User: The target is uS11, a bacterial protein of the ribosome's small subunit, and the binder is a nanobody. Which part of the target does the nanobody face, and how does it hold on?
Target sequence: MGKKRVTTLSGIEEKTPSQVQEKKKKKISLPVARIYIKAKWNNTFATLTDENGNVYESISTGQIGFKGTKKSTPYAGSRVVEVLVERLKDYSIEKIKVFVNGFGPGRDSALKMLFSKELPIIMIEDITPVPFGGPTPPKVRRV
Starting nanobody sequence: QVQLVESGGGLVQPGRSLRLSCAASGYDLSRSLTAWYRQAPGKQRELVASISVRGYTDYADSVKGRFTISRDNGKNTVYLQMNSLKPEDTAVYYCNVPSGNYWGQGTQVTVSS

Advisor: The site is a mostly polar patch: a strand at Tyr56, Glu57 and Ser58, the loop before it from Asn52 to Val55, and helix residues Gln63, Arg87 and Asp90, with Ile28, Ser29, Lys67 and Tyr91 close by. Residues are counted straight along each chain, so nanobody positions don't follow antibody numbering schemes.

In the starting design, binder Leu33 (CDR1) and Val53 (CDR2) pair backbone to backbone with target Val55 and Tyr56. Around them, binder Ser52 hydrogen-bonds Glu57, Arg54 and Asp58 form salt bridges with Asp90 and Arg87, framework Asp61 does so with Lys67, and Tyr27 and Ser99 reach the Asn54 loop. Both the structures and the effects discussed here are computed, judged at the modelled interface, and not measured.

User: Start with Arg54Ser+Gly100Arg, one mutation in CDR2 and one in CDR3. What happens?

Advisor: Arg54Ser+Gly100Arg is predicted to bind better than the starting design, so both mutations enter the baseline. Arg54 had a salt bridge with target Asp90 and lay against Lys25, Ile28 and Tyr91. Ser54 gives up that charge pair but hydrogen-bonds Glu57 and still touches Asp90 and Tyr91. Gly100 had no lasting contact, whereas Arg100 hydrogen-bonds Asn54 and the backbone of Asn52. The pose also shifts, and Tyr56 of the binder loses its hydrogen bond to Asp90. A likely reason for the gain is that new polar contacts outweigh the lost salt bridge, but the pair can't show which mutation matters more.

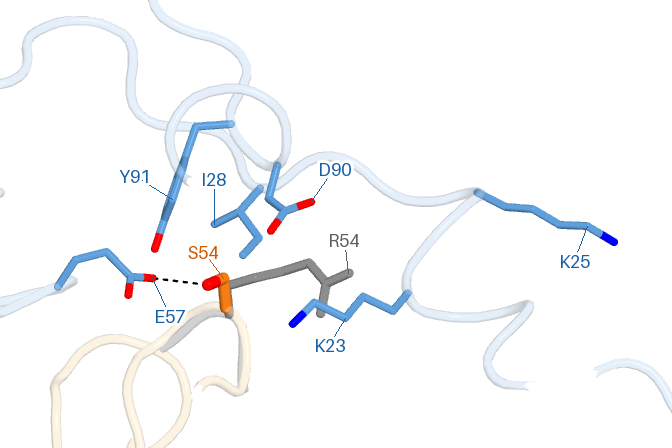
Arg54Ser near target Glu57, Asp90 and Tyr91, with the old side chain in gray, the new one in orange and target residues in blue. Throughout, dashed lines are the polar contacts of just the one model drawn; the text follows the consensus of the predictions, so the two can differ.

User: What does Leu33Phe do in CDR1?

Advisor: Leu33Phe is predicted to destabilize the complex strongly, and the baseline keeps Leu33. In the baseline, Leu33 rests against target Val55 and pairs with it through the backbone. With Phe33 the model settles on no reliable pose, so there are no new contacts to read. The larger aromatic ring may simply not fit where leucine does.

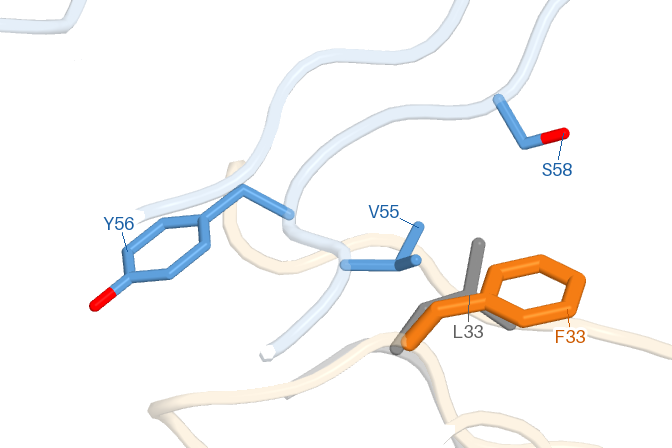
Leu33Phe laid onto the earlier design's pose, near target Val55, Tyr56 and Ser58.

User: And Arg31Leu+Gly55Tyr, in CDR1 and CDR2?

Advisor: Arg31Leu+Gly55Tyr is predicted to bind far worse, and neither mutation is kept. Arg31 hydrogen-bonds target Tyr56 and the backbone of Ser29, while Gly55 has no steady contact. The variant has no dependable pose. Leucine can't replace arginine's hydrogen bonds, which may contribute, but the bulky Tyr55 could be at fault too.

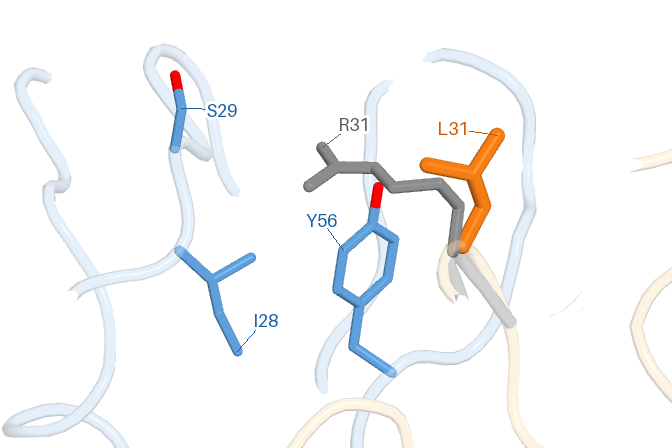
Arg31Leu laid onto the earlier design's pose, near target Ile28, Ser29 and Tyr56.

User: Now Arg100Gln, in CDR3?

Advisor: Arg100Gln is predicted to stabilize the complex, and Gln100 joins the baseline. Arg100 hydrogen-bonded both Asn54 and the backbone of Asn52; Gln100 keeps only the Asn54 bond. Contact counting would not foresee a gain here. One possible reason is that an uncharged polar side chain suits this uncharged asparagine loop better than a full positive charge.

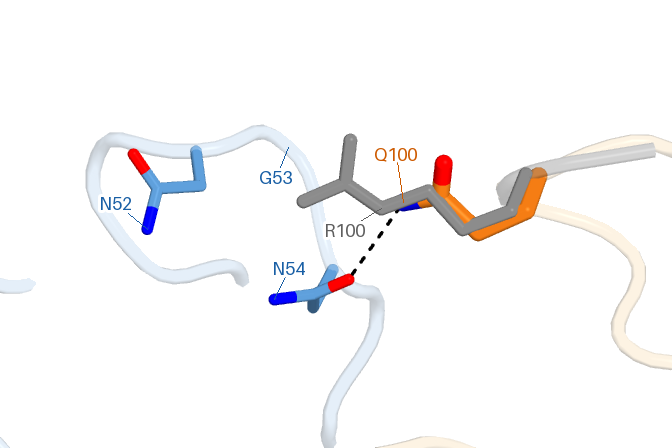
Arg100Gln beside target Asn52, Gly53 and Asn54.

User: What about Val53Gln+Tyr56Ala, both in CDR2?

Advisor: Val53Gln+Tyr56Ala is predicted to destabilize the complex by a wide margin, so the baseline stands. Val53 touches target Ile28 and Tyr56 and pairs with Tyr56 through the backbone; the binder's own Tyr56 lies against Arg87. The variant yields no trustworthy pose. Polar glutamine suits the contact with Ile28 less well, and alanine removes an aromatic ring, so either change could contribute.

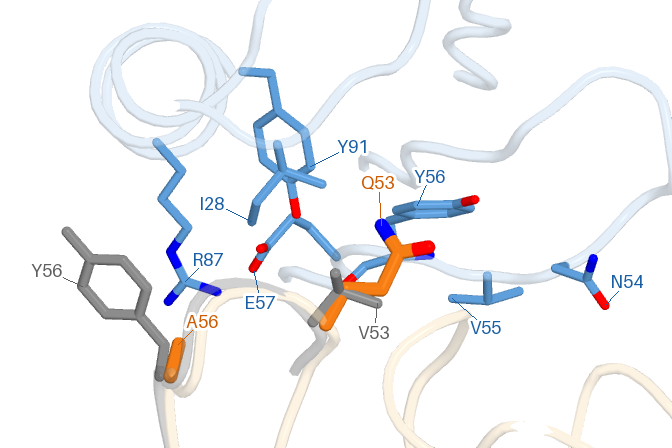
Val53Gln and Tyr56Ala laid onto the earlier design's pose, with target Ile28, Tyr56, Glu57 and Arg87 among the residues drawn.

User: Does Val53Trp+Gln100Thr, across CDR2 and CDR3, fare any differently?

Advisor: Val53Trp+Gln100Thr is predicted to bind far worse than the baseline, which is unchanged. Val53 has the contacts just described, and Gln100 hydrogen-bonds Asn54. The model can't place the variant with confidence. Tryptophan is much larger than valine and threonine is shorter than glutamine, so size may be the problem at one position or both.

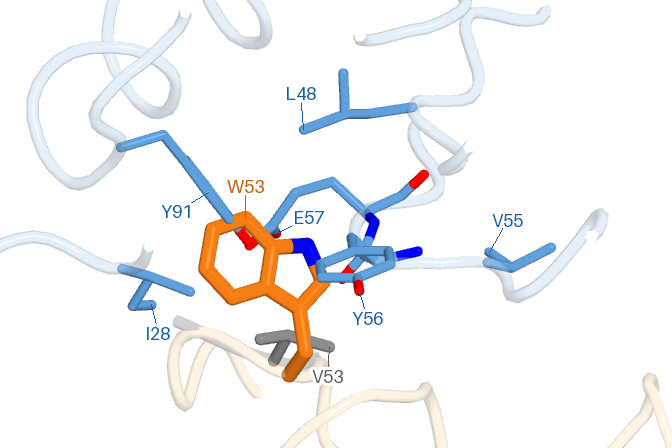
Val53Trp laid onto the earlier design's pose, with target Ile28, Leu48, Tyr56 and Tyr91 among the residues drawn.

User: Take Arg31Gly in CDR1, as a single mutation.

Advisor: Arg31Gly is predicted to destabilize the complex greatly, and Arg31 stays. Arg31's hydrogen bonds to Tyr56 and the Ser29 backbone disappear, leaving glycine with only a faint contact to Tyr56. With no side chain, glycine can't make up for what arginine provided. Unlike the earlier pair, this variant ties the loss to position 31 alone.

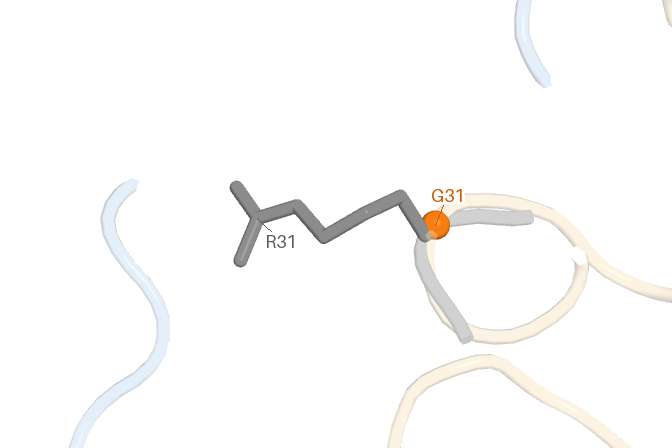
Arg31Gly with the old binder laid onto the new pose, where no target residue is close enough to be drawn.

User: How about Ser52Leu+Tyr56Pro, both in CDR2?

Advisor: Ser52Leu+Tyr56Pro is predicted to bind far worse, and the baseline is retained. Ser52 hydrogen-bonds target Glu57, and Tyr56 lies against Arg87. In the variant the nanobody sits elsewhere: Leu52 meets Leu111, Lys112 and Phe115, and Pro56 meets Lys112. Leucine can't hydrogen-bond Glu57 through its side chain, which may help explain the move, though the pair leaves each mutation's share open.

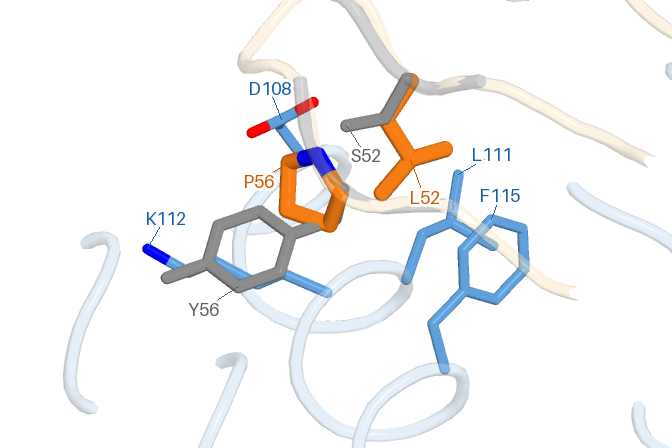
Ser52Leu and Tyr56Pro with the old binder laid onto the new pose, near target Asp108, Leu111, Lys112 and Phe115.

User: And Val53Leu+Gln100His, in CDR2 and CDR3?

Advisor: Val53Leu+Gln100His is predicted to destabilize the complex severely; neither mutation is carried forward. The baseline has Val53 against Ile28 and Tyr56, and Gln100 bonded to Asn54. No reliable pose replaces this. Leucine is nonpolar like valine but larger, and histidine differs from glutamine in shape, so a poor fit at either position is plausible.

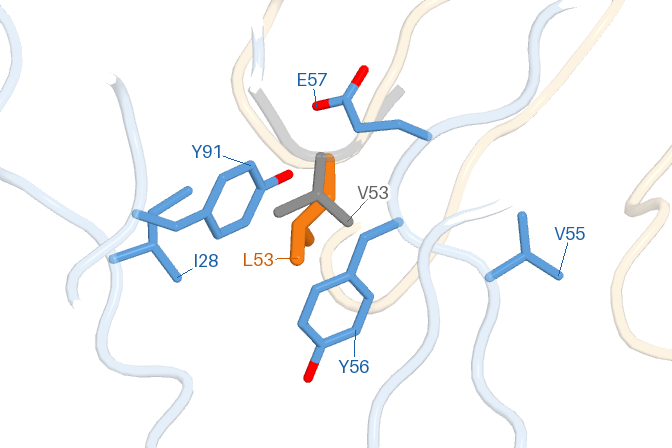
Val53Leu near target Ile28, Val55, Tyr56, Glu57 and Tyr91.

User: What does Ser32Tyr do, in CDR1?

Advisor: Ser32Tyr is predicted to bind far worse, so Ser32 remains. Ser32 only grazes target Val55. Tyr32 instead lies against Asn54, and neighbouring Leu33 gains a contact with Glu57, but binder Tyr27 loses its hydrogen bond to Asn54. The bulky ring may crowd out that bond, although one lost bond seems a thin explanation for so large a drop.

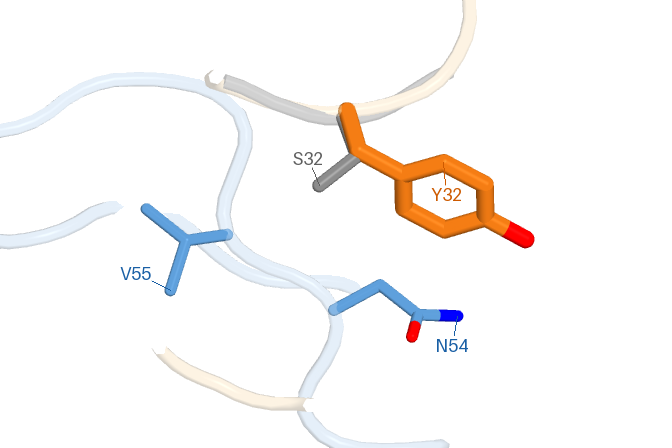
Ser32Tyr beside target Asn54 and Val55.

User: Next, Ser99Gly in CDR3?

Advisor: Ser99Gly is predicted to stabilize the complex, and Gly99 enters the baseline. Ser99 lay against target Asn54 and Val55; Gly99 has only slight contact with Gly53 and Val55. Nearby, however, Leu33 now reaches Glu57, and Gln100 adds a hydrogen bond to the Asn52 backbone. Glycine's small size may let these neighbours settle closer.

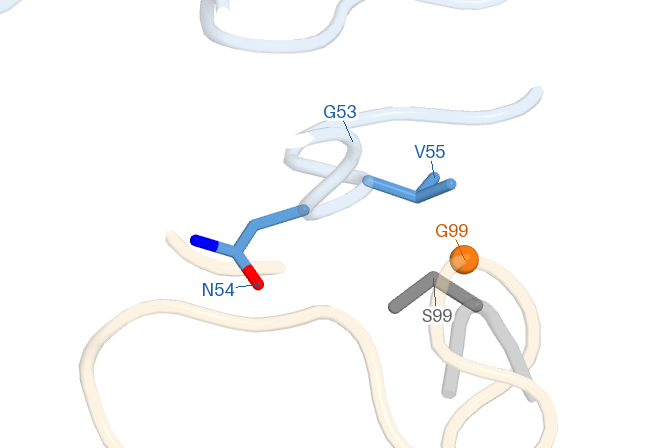
Ser99Gly beside target Gly53, Asn54 and Val55.

User: Position 54 now holds serine. What about Ser54Gln?

Advisor: Ser54Gln is predicted to bind far worse, and the baseline keeps Ser54. Ser54 hydrogen-bonds Glu57 through both its backbone and its side chain, and touches Asp90 and Tyr91. Gln54 keeps those two neighbours and adds Ile28, but loses the bonds to Glu57. Arg31 also loses its contacts with Ser29 and Tyr56. Glutamine is polar too, so its greater size is the likelier problem.

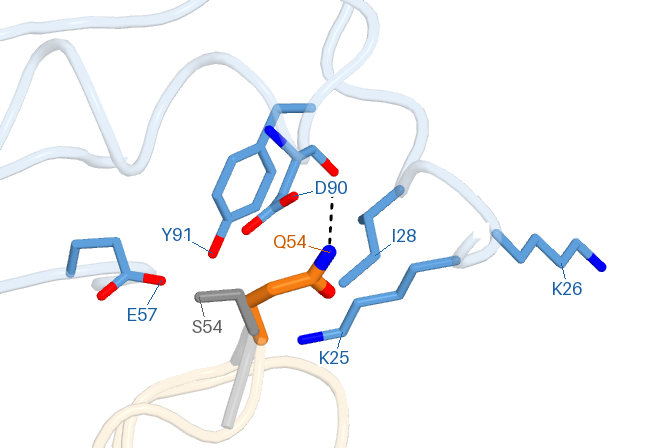
Ser54Gln near target Ile28, Glu57, Asp90 and Tyr91, among others.

User: And Arg31Tyr, in CDR1?

Advisor: Arg31Tyr is predicted to bind worse, a plain loss but not among the largest, and Arg31 stays. The pose shifts, and the hydrogen bonds to Tyr56 and the Ser29 backbone give way to light touches on Asn54 and Tyr56. Tyrosine is polar and large, yet lacks arginine's positive charge and doesn't recover those bonds.

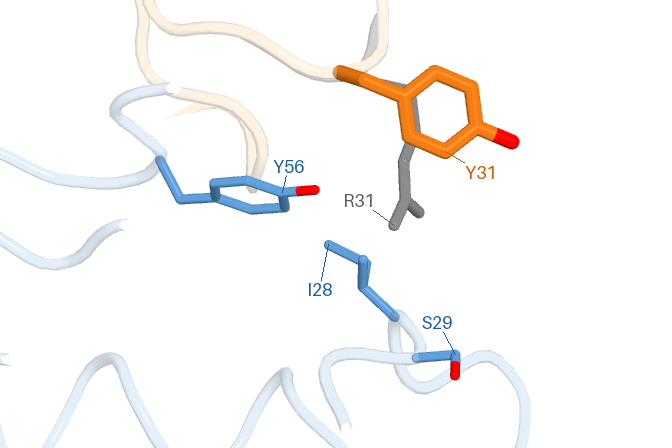
Arg31Tyr near target Ile28, Ser29 and Tyr56.

User: What of Val53Leu+Gln100Asn?

Advisor: Val53Leu+Gln100Asn is predicted to destabilize the complex heavily, leaving the baseline as it was. Val53's contacts with Ile28 and Tyr56, and Gln100's hydrogen bonds to Asn54 and the Asn52 backbone, have no dependable replacement in the model. Asparagine has glutamine's chemistry on a shorter side chain, so reach may matter, but Leu53 changes at the same time.

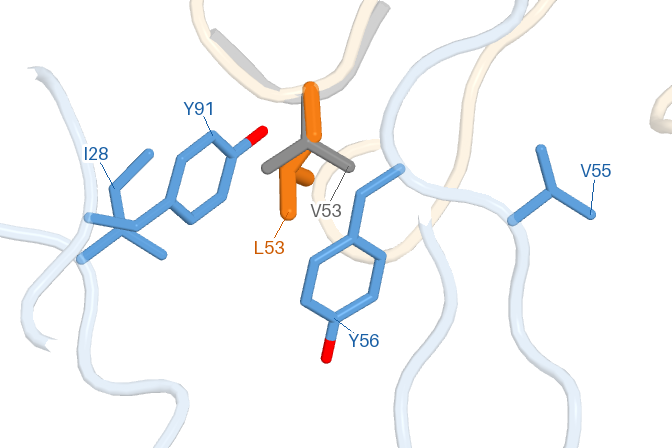
Val53Leu near target Ile28, Val55, Tyr56 and Tyr91.

User: Ser32Asp, in CDR1?

Advisor: Ser32Asp is predicted to bind far worse, and Ser32 is kept. Asp32 gains contacts of its own, touching Asn54 and Val55 and hydrogen-bonding the Val55 backbone. Yet the pose shifts and Arg31 loses its contacts with Ser29 and Tyr56. The added negative charge next to Arg31 may disturb it, at a cost the new bond doesn't repay.

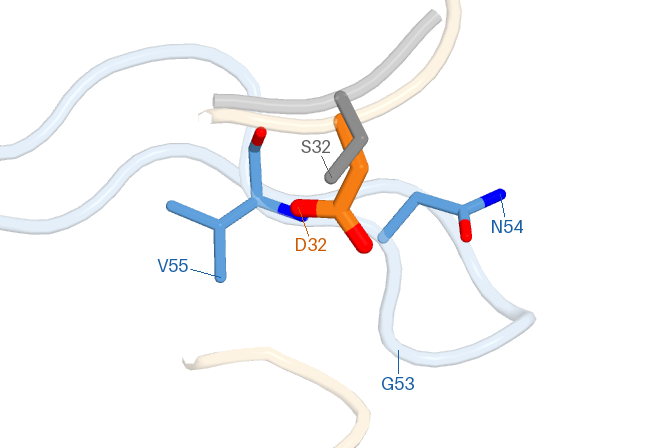
Ser32Asp beside target Gly53, Asn54 and Val55.

User: And Ser54Leu, in CDR2?

Advisor: Ser54Leu is predicted to destabilize the complex strongly, so Ser54 stays. Its hydrogen bonds to Glu57 and its contacts with Asp90 and Tyr91 have no reliable successor, since the model finds no settled pose. Leucine is larger and nonpolar, a poor match for a spot beside two acidic residues.

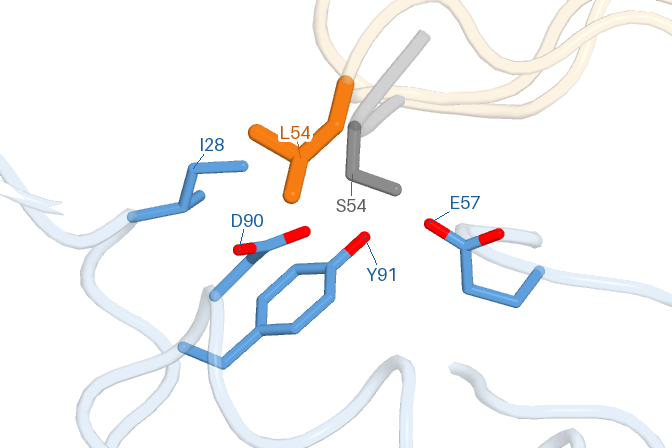
Ser54Leu laid onto the earlier design's pose, near target Ile28, Glu57, Asp90 and Tyr91.

User: Which design is best overall, and what does this target want from a binder?

Advisor: The best is the baseline as it now stands: the starting nanobody with Arg54Ser, Ser99Gly and Gly100Gln. It is predicted to bind far better than the start, though whether it binds in reality is unknown.
Final nanobody sequence: QVQLVESGGGLVQPGRSLRLSCAASGYDLSRSLTAWYRQAPGKQRELVASISVSGYTDYADSVKGRFTISRDNGKNTVYLQMNSLKPEDTAVYYCNVPGQNYWGQGTQVTVSS

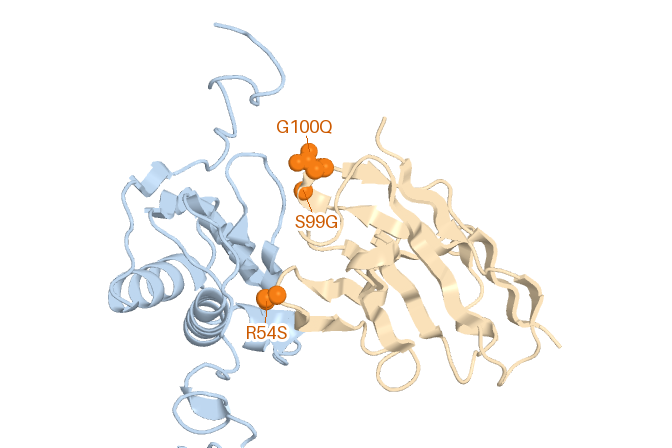
The whole final complex, with the target in pale blue, the binder in pale orange and the side chains that differ from the start as orange spheres.

The predictions favor a binder that pairs with the target's Val55–Tyr56 strand and surrounds it with fitted polar contacts. In CDR1, position 31 wants arginine for Ser29 and Tyr56: glycine and tyrosine each lose out alone, and leucine does in a pair. Position 32 favors small, uncharged serine over tyrosine or aspartate, and position 33 favors leucine over phenylalanine.

In CDR2, position 54 favors a small polar side chain beside Glu57 and Asp90; glutamine and leucine both do badly there. Valine at 53 looks worth keeping, as does serine at 52 with tyrosine at 56, but these were changed only in combination, so their individual weight is uncertain. In CDR3, glycine at 99 is favored over serine, and glutamine at 100 over arginine beside the asparagine loop. Threonine, histidine and asparagine at 100 appeared only alongside changes at 53, so they remain unresolved.

The main things to avoid are bulk in the tight spots at 32, 33 and 54, and any change that costs Arg31 its contacts. A new contact is not enough by itself: Asp32 gains a hydrogen bond and is still predicted to bind far worse.